# Reshaping a nanobody against a Streptomyces STAS domain

The surface covered by this nanobody lay across helices and neighbouring loops of a STAS domain-containing protein from Streptomyces, and it mixed hydrophobic side chains with polar and charged ones. Every structure here, and every gain, loss or tie, was computed rather than measured.

The target sequence: MTLRVGGEIDLDTAPVLEAEIYAWLRCPPVAVTVDLSSVTFIDCSGLNSLLRSHARAAREHTTVRIGPVSATMDRFLTLVCAMHPLPDDLFQNHGQPVPATAPALLALSIT

The starting nanobody: QVQLVESGGGLVQAGGSLRLSCAASGSSVRNLFIGWYRQAPGKQREVVATSLSESDTDYADSVKGRFTISRDNDKNTVDLQMNNLKPEDTADYYCRAIDFGGSEDFGSYWGQGTQVTVSS

Co-folded model of the target and the binder:
Amino acid sequence: MTLRVGGEIDLDTAPVLEAEIYAWLRCPPVAVTVDLSSVTFIDCSGLNSLLRSHARAAREHTTVRIGPVSATMDRFLTLVCAMHPLPDDLFQNHGQPVPATAPALLALSIT
Amino acid sequence: QVQLVESGGGLVQAGGSLRLSCAASGSSVRNLFIGWYRQAPGKQREVVATSLSESDTDYADSVKGRFTISRDNDKNTVDLQMNNLKPEDTADYYCRAIDFGGSEDFGSYWGQGTQVTVSS
Repeated sequence: MTLRVGGEIDLDTAPVLEAEIYAWLRCPPVAVTVDLSSVTFIDCSGLNSLLRSHARAAREHTTVRIGPVSATMDRFLTLVCAMHPLPDDLFQNHGQPVPATAPALLALSIT
Repeated sequence: QVQLVESGGGLVQAGGSLRLSCAASGSSVRNLFIGWYRQAPGKQREVVATSLSESDTDYADSVKGRFTISRDNDKNTVDLQMNNLKPEDTADYYCRAIDFGGSEDFGSYWGQGTQVTVSS
């Protein structure tokens, strides 16, 4: 399934994102792709939530992967990956546009 | 704007220990990707340790098992505990933070460095 996320992922909203992902990992666990192309802000607390979700999915014998990202998110991840290893399977290979087939939408905004 | 100030450098004998501290201001370390770098005389600056979180850390092979990076959210610091120091560890040590805050605030910040000298 695809979870499309919009708005800001920070210390205040990352727990909401994590809780929504974890709901899809419970009986029966479902493979989740997180579409971040509409995310306007993310920080390390947001990235760490995604990494925890990715690790949790592996324990549940499924996957959580990052799909499309915004330009700002892509630049941040490029800087991180240059200095710090991330899981090899965290990203969907080659950000091919994921067809919009009834994705779940999660709007994260505290503005 | 993020500002970083390193401290804790000095002269230490081989086999000894030293703890470097990077004090951050302008942002919480929880929001920052932080690393320690070093530059020995006549060499290029190299990554020593990086921290995405309290539990997601990485180390250069040359320091693995001897150095530990850690965060203190209350003090807003990121520390590098250096054990079993060798003369090869002699360098200027720099803290670096990446702050992912809005398009205009997105940046990479460096401290001014702290000198570590390991004598035999």

Numbering runs sequentially along each chain, without an antibody scheme. Every mutation was in the binder, and each variant was built on and compared with the template, the best design so far.

## L32A/L52F/S53N

The binder's Leu52, in CDR2, rested on the target's His84 and made a backbone hydrogen bond to its Asn48. Leu32 and Ser53 only grazed the target's Cys44 and Asn48, respectively. The modelled interaction got weaker, and with no reliable pose, the responsible mutation stayed unknown.

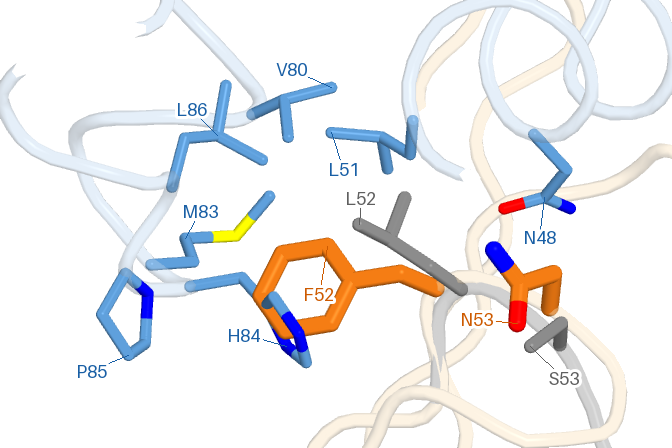
L52F/S53N overlaid on the template's pose near the target's Asn48 and His84, with old side chains gray, new ones orange and target residues blue. Each close-up shows one of several predicted models, with close polar atoms joined by dashes; the text counts only contacts that most of the models share.

## D56F/G101S

Asp56, in CDR2, lay against the target's His84 and hydrogen-bonded to it, while Gly101, in CDR3, brushed the target's Phe41. This pair weakened the modelled interaction. The placement was uncertain, but a phenylalanine side chain could not have supplied that bond.

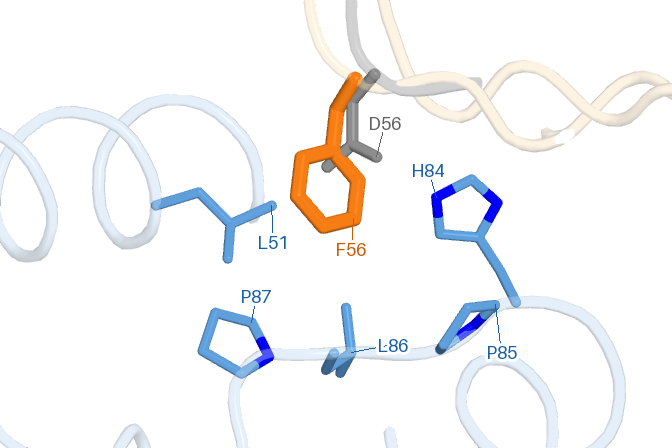
D56F near the target's His84 and Pro85.

## F33L/G102K

Phe33, in CDR1, covered the target's Val80, Met83 and His84, and Gly102 hardly reached its Phe41. The modelled interaction came out weaker. No dependable pose showed whether the smaller hydrophobe or the added lysine was responsible.

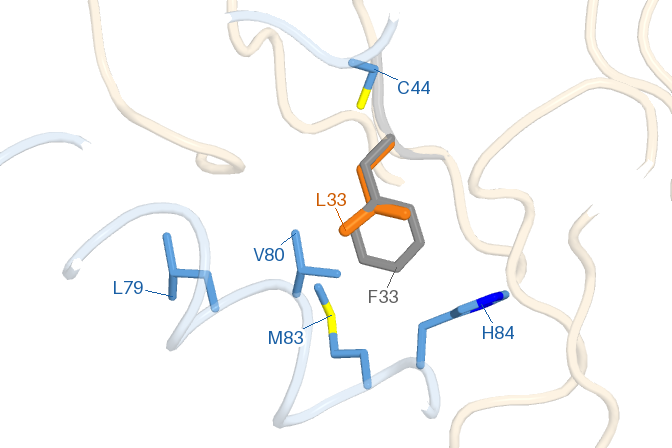
F33L overlaid on the template's pose beside the target's Val80, Met83 and His84.

## D56T/D58E

These CDR2 aspartates met a target loop, Asp56 bonding to His84 and Asp58 leaning on Pro85. Replacing both gave a weaker modelled interaction and an unresolved pose. Threonine can form hydrogen bonds, but perhaps lacked the reach or charge of aspartate.

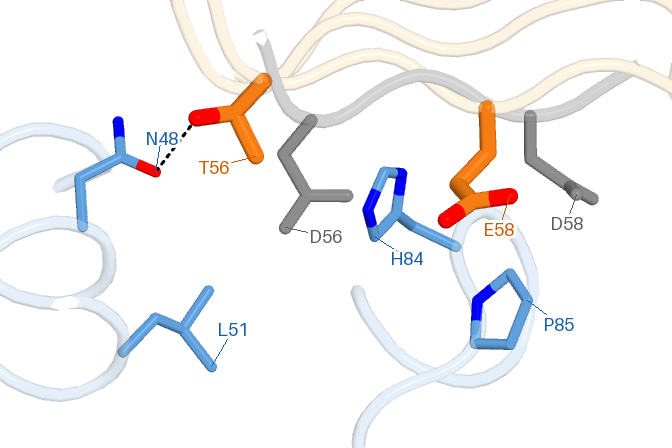
D56T/D58E by the target's His84 and Pro85.

## R30M/G101L

Arg30, in CDR1, skimmed the target's Leu11, Cys44 and Ser45, as Gly101 did its Phe41. With two hydrophobic replacements, the modelled interaction weakened. No clear pose emerged, and such faint original contacts explained little.

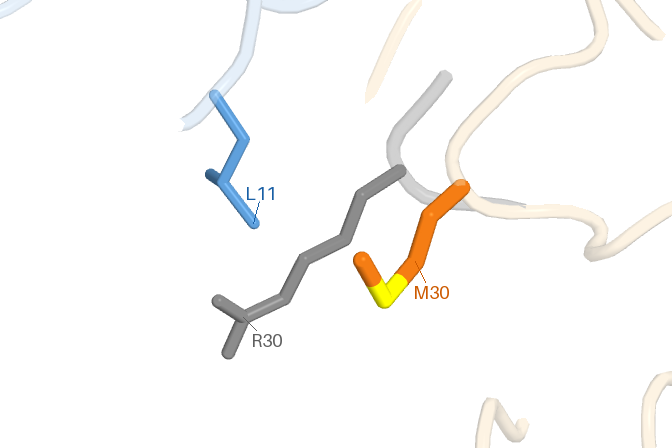
R30M near the target's Leu11.

## D56F/G102K

This variant combined mutations at Asp56, bonded to the target's His84, and Gly102, at the edge of its Phe41. The modelled interaction was weaker, without a settled pose. Losing either the hydrogen bond or the glycine's flexibility could have mattered.

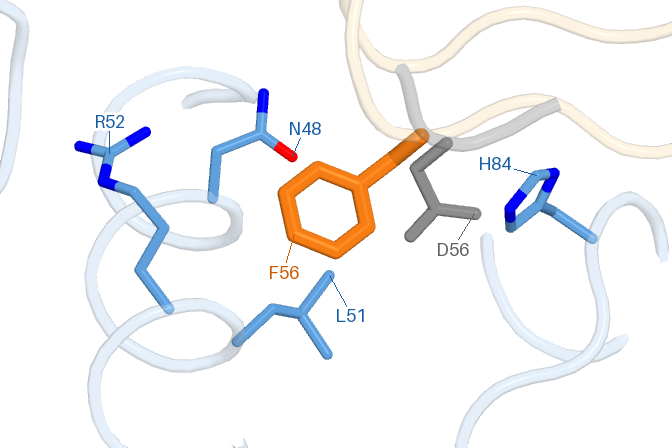
D56F with the target's Leu51 and His84.

## L32V/T50N

Leu32 had only marginal contact with the target's Cys44, whereas Thr50, in CDR2, hydrogen-bonded to its His84. The modelled interaction lost strength. The pose was unreliable, though asparagine may have held its polar group in the wrong place for the histidine.

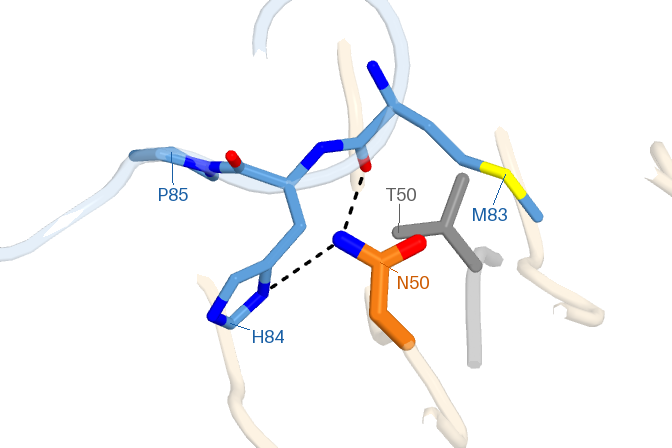
T50N beside the target's Met83 and His84.

## N31D/F106E

Asn31, in CDR1, sat against the target's Asp43, and Phe106, in CDR3, against its Arg75 and Phe76. The modelled interaction stayed about the same, so the starting design remained the template.

Asp31 formed a backbone-to-backbone hydrogen bond with the target's Cys44 and another hydrogen bond to Ser45, but brought negative charge close to Asp43. Glu106 found no lasting contact. The new bonds may have offset the repulsion and lost packing.

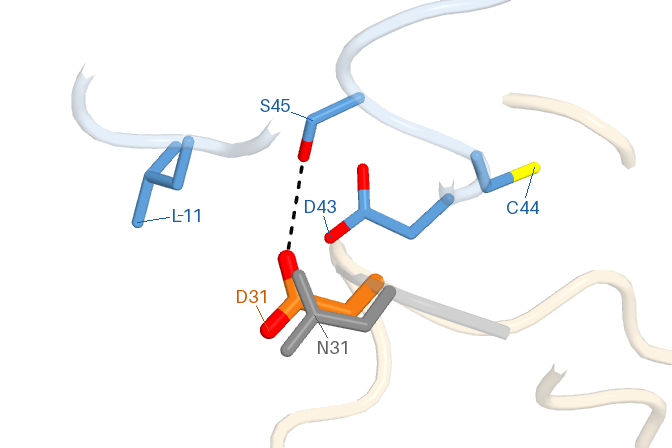
N31D among the target's Asp43, Cys44 and Ser45.

## D58N/I98L

Asp58 touched the target's Pro85, and Ile98, in CDR3, touched its Phe76, Leu79 and Met83. The modelled interaction got stronger, and this variant became the template.

Asn58 reached both His84 and Pro85 on the target, while Leu98 kept Leu79 and Met83 but left Phe76. The binder's framework Tyr37 now met the target's Met83, Thr50 bonded to that methionine's backbone, and Phe100 traded the target's Asp43 for Phe41. Removing a charge and moving a side-chain branch may have let the surfaces settle together, though neither mutation was tested alone.

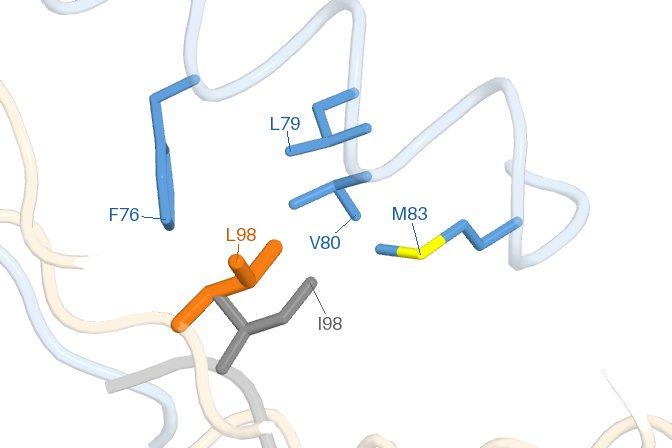
I98L beside the target's Phe76, Leu79 and Met83.

## L52Y/F100G/G102E

In the new template, Leu52 contacted the target's Leu47, Leu51 and His84 and kept its bond to Asn48. Phe100 spanned the target's Thr40, Phe41, Ile42, Thr72, Met73 and Phe76. Backbone hydrogen bonds joined Phe100 to Ile42 and Gly102 to Thr40.

The modelled interaction became far weaker, with no trustworthy pose. Removing such a well-surrounded ring was a plausible cause, although either other mutation could have contributed.

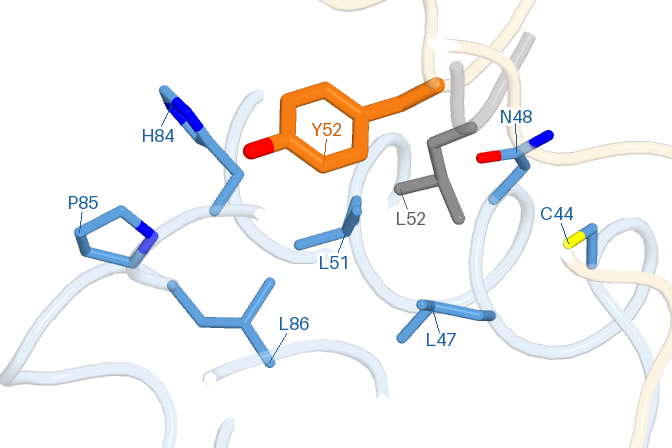
L52Y near the target's Leu47, Leu51 and His84.

## T50N/L52K/G102T

Thr50 bonded to the target's His84 and Met83 backbone, Leu52 nestled by its Leu47 and Leu51, and Gly102 bonded to its Thr40. A much weaker modelled interaction followed. No pose was secure, but lysine would have put a charge among hydrophobic neighbours, and threonine may have constrained the CDR3 backbone.

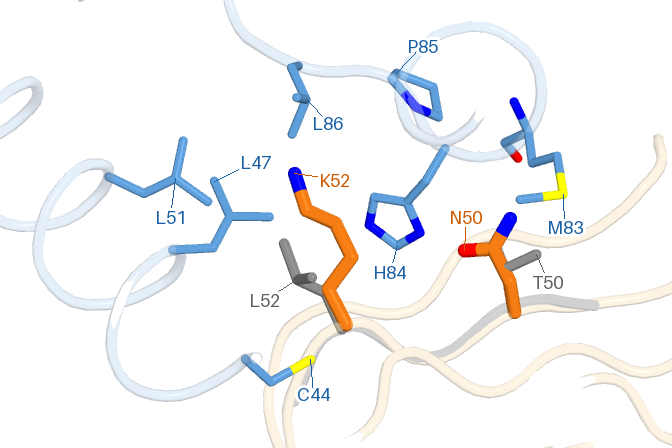
T50N/L52K overlaid on the template's pose by the target's Leu51, Met83 and His84.

## F33Y/L98F/F106Y

All three residues met the target's helical stretch: Phe33 at Val80 and Met83, Leu98 at Leu79 and Met83, and Phe106 at Arg75, Phe76 and Leu79. The modelled interaction weakened sharply, leaving the pose undetermined. A new ring and two hydroxyls may have crowded this largely nonpolar patch.

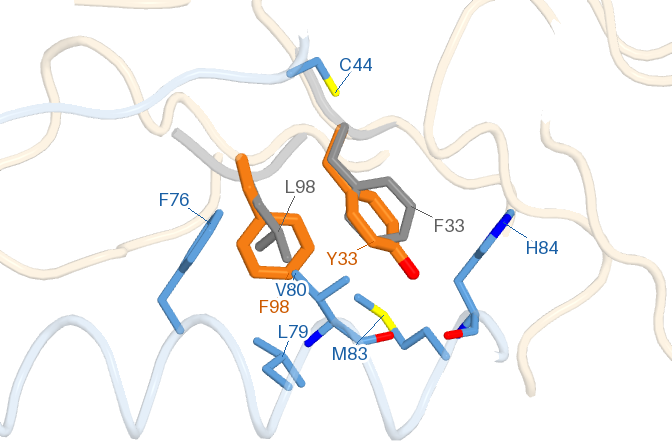
F33Y/L98F overlaid on the template's pose near the target's Leu79, Val80 and Met83.

## F33V/E104Y

Phe33 lay over the target's Val80, Met83 and His84, and Glu104, in CDR3, made a backbone hydrogen bond with its Thr72. Here the modelled interaction was far weaker. Valine may have been too short to fill the space, but without a credible pose the tyrosine was equally suspect.

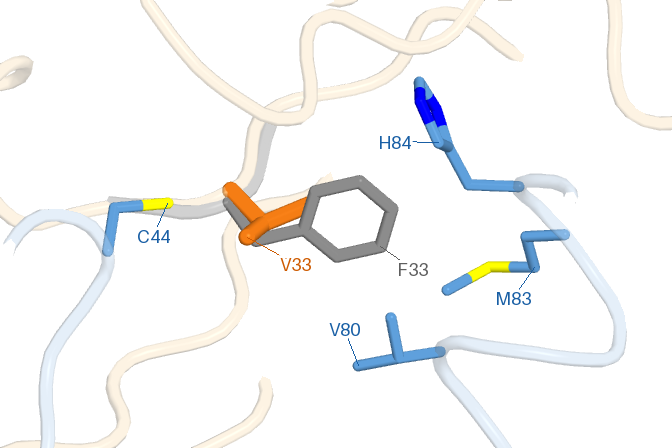
F33V overlaid on the template's pose by the target's Val80, Met83 and His84.

## L52M/D56L

Both binder residues touched the target's His84, Leu52 through packing and Asp56 also through a hydrogen bond. The modelled interaction lost a great deal of strength, and no firm pose remained. Methionine preserved hydrophobicity, but leucine, like the earlier replacements of Asp56, removed the carboxylate.

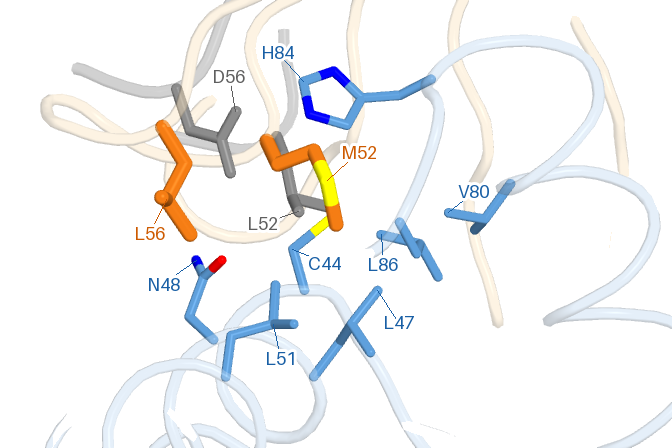
L52M/D56L around the target's Leu51 and His84.

## F33L/F106E/G107Y

Phe33 covered the target's Val80, Met83 and His84, and Phe106 its Arg75, Phe76 and Leu79. Gly107, next along CDR3, had no persistent contact. The modelled interaction got far stronger, making this the template.

Leu33 kept all three partners. Glu106 made no stable contact, and Tyr107 took over Arg75, Phe76 and Leu79, so the aromatic ring had effectively moved one position along. The binder's Asn31 gained a bond to the target's Ser45, and Arg96 reached its Met83. Lost were the Thr50 bond to the Met83 backbone, the Gly102 bond to Thr40 and the Asn58 contact with His84.

F33L and F106E had each appeared before without a gain. That made Tyr107 an attractive explanation, but the partner mutations and template differed, so the credit belonged to the combination.

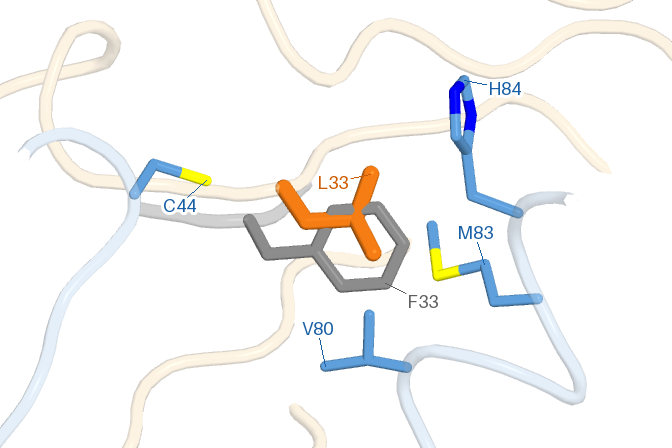
F33L beside the target's Val80, Met83 and His84.

## L52Y/D105K

Leu52 now touched the target's Cys44, Leu51 and His84, retaining its bond to Asn48, while Asp105, in CDR3, just grazed the target's Arg75. The modelled interaction turned much weaker, with no convincing pose. Tyrosine may have fitted poorly in the leucine's space, or lysine may have been repelled by the arginine.

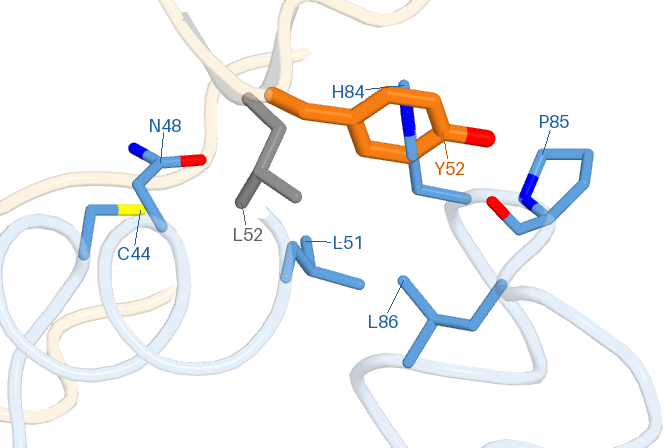
L52Y overlaid on the template's pose among the target's Cys44, Leu51 and His84.

## What this target wants from a binder

The best design carried F33L/D58N/I98L/F106E/G107Y. Its modelled interaction was far stronger than at the start, and its interface was predicted with moderate confidence.

Its sequence: QVQLVESGGGLVQAGGSLRLSCAASGSSVRNLLIGWYRQAPGKQREVVATSLSESDTNYADSVKGRFTISRDNDKNTVDLQMNNLKPEDTADYYCRALDFGGSEDEYSYWGQGTQVTVSS

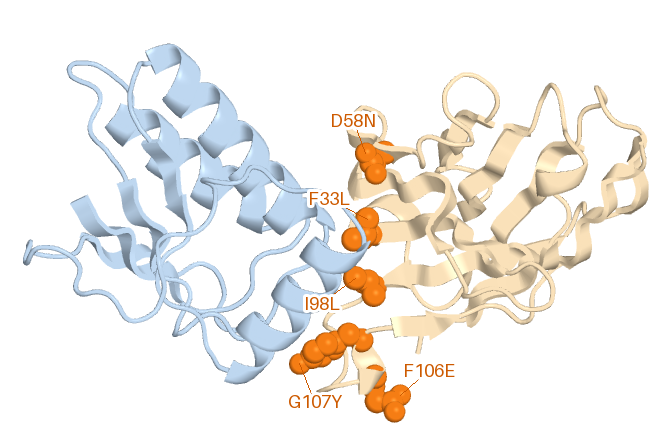
The final complex, with the target pale blue, the binder pale orange and side chains that differ from the start as orange spheres.

The predictions favored hydrophobic cover for the target's Leu79, Val80 and Met83, supplied by the binder's Leu33 and Leu98, with Tyr37 and Arg96 also against Met83. Two binder rings flanked the target's Phe76: Phe100, which also reached Phe41, Thr72 and Met73, and Tyr107, which reached Arg75 and Leu79.

Around the target's His84, they favored the binder's Thr50 and Asp56 as short hydrogen-bonding partners, with Leu52 alongside and neutral Asn58 on the target's Pro85. The binder's Asn31 bonded to the target's Cys44 and Ser45 without setting a like charge beside Asp43.

Every variant that replaced the binder's Thr50, Leu52, Asp56, Gly101 or Gly102 had a weaker modelled interaction. Those mutations always came with others, so no single one was proved harmful. Still, the predictions favored leaving those residues alone, and avoiding rings or charge at 52, hydrophobes at 56 and side chains on the two glycines.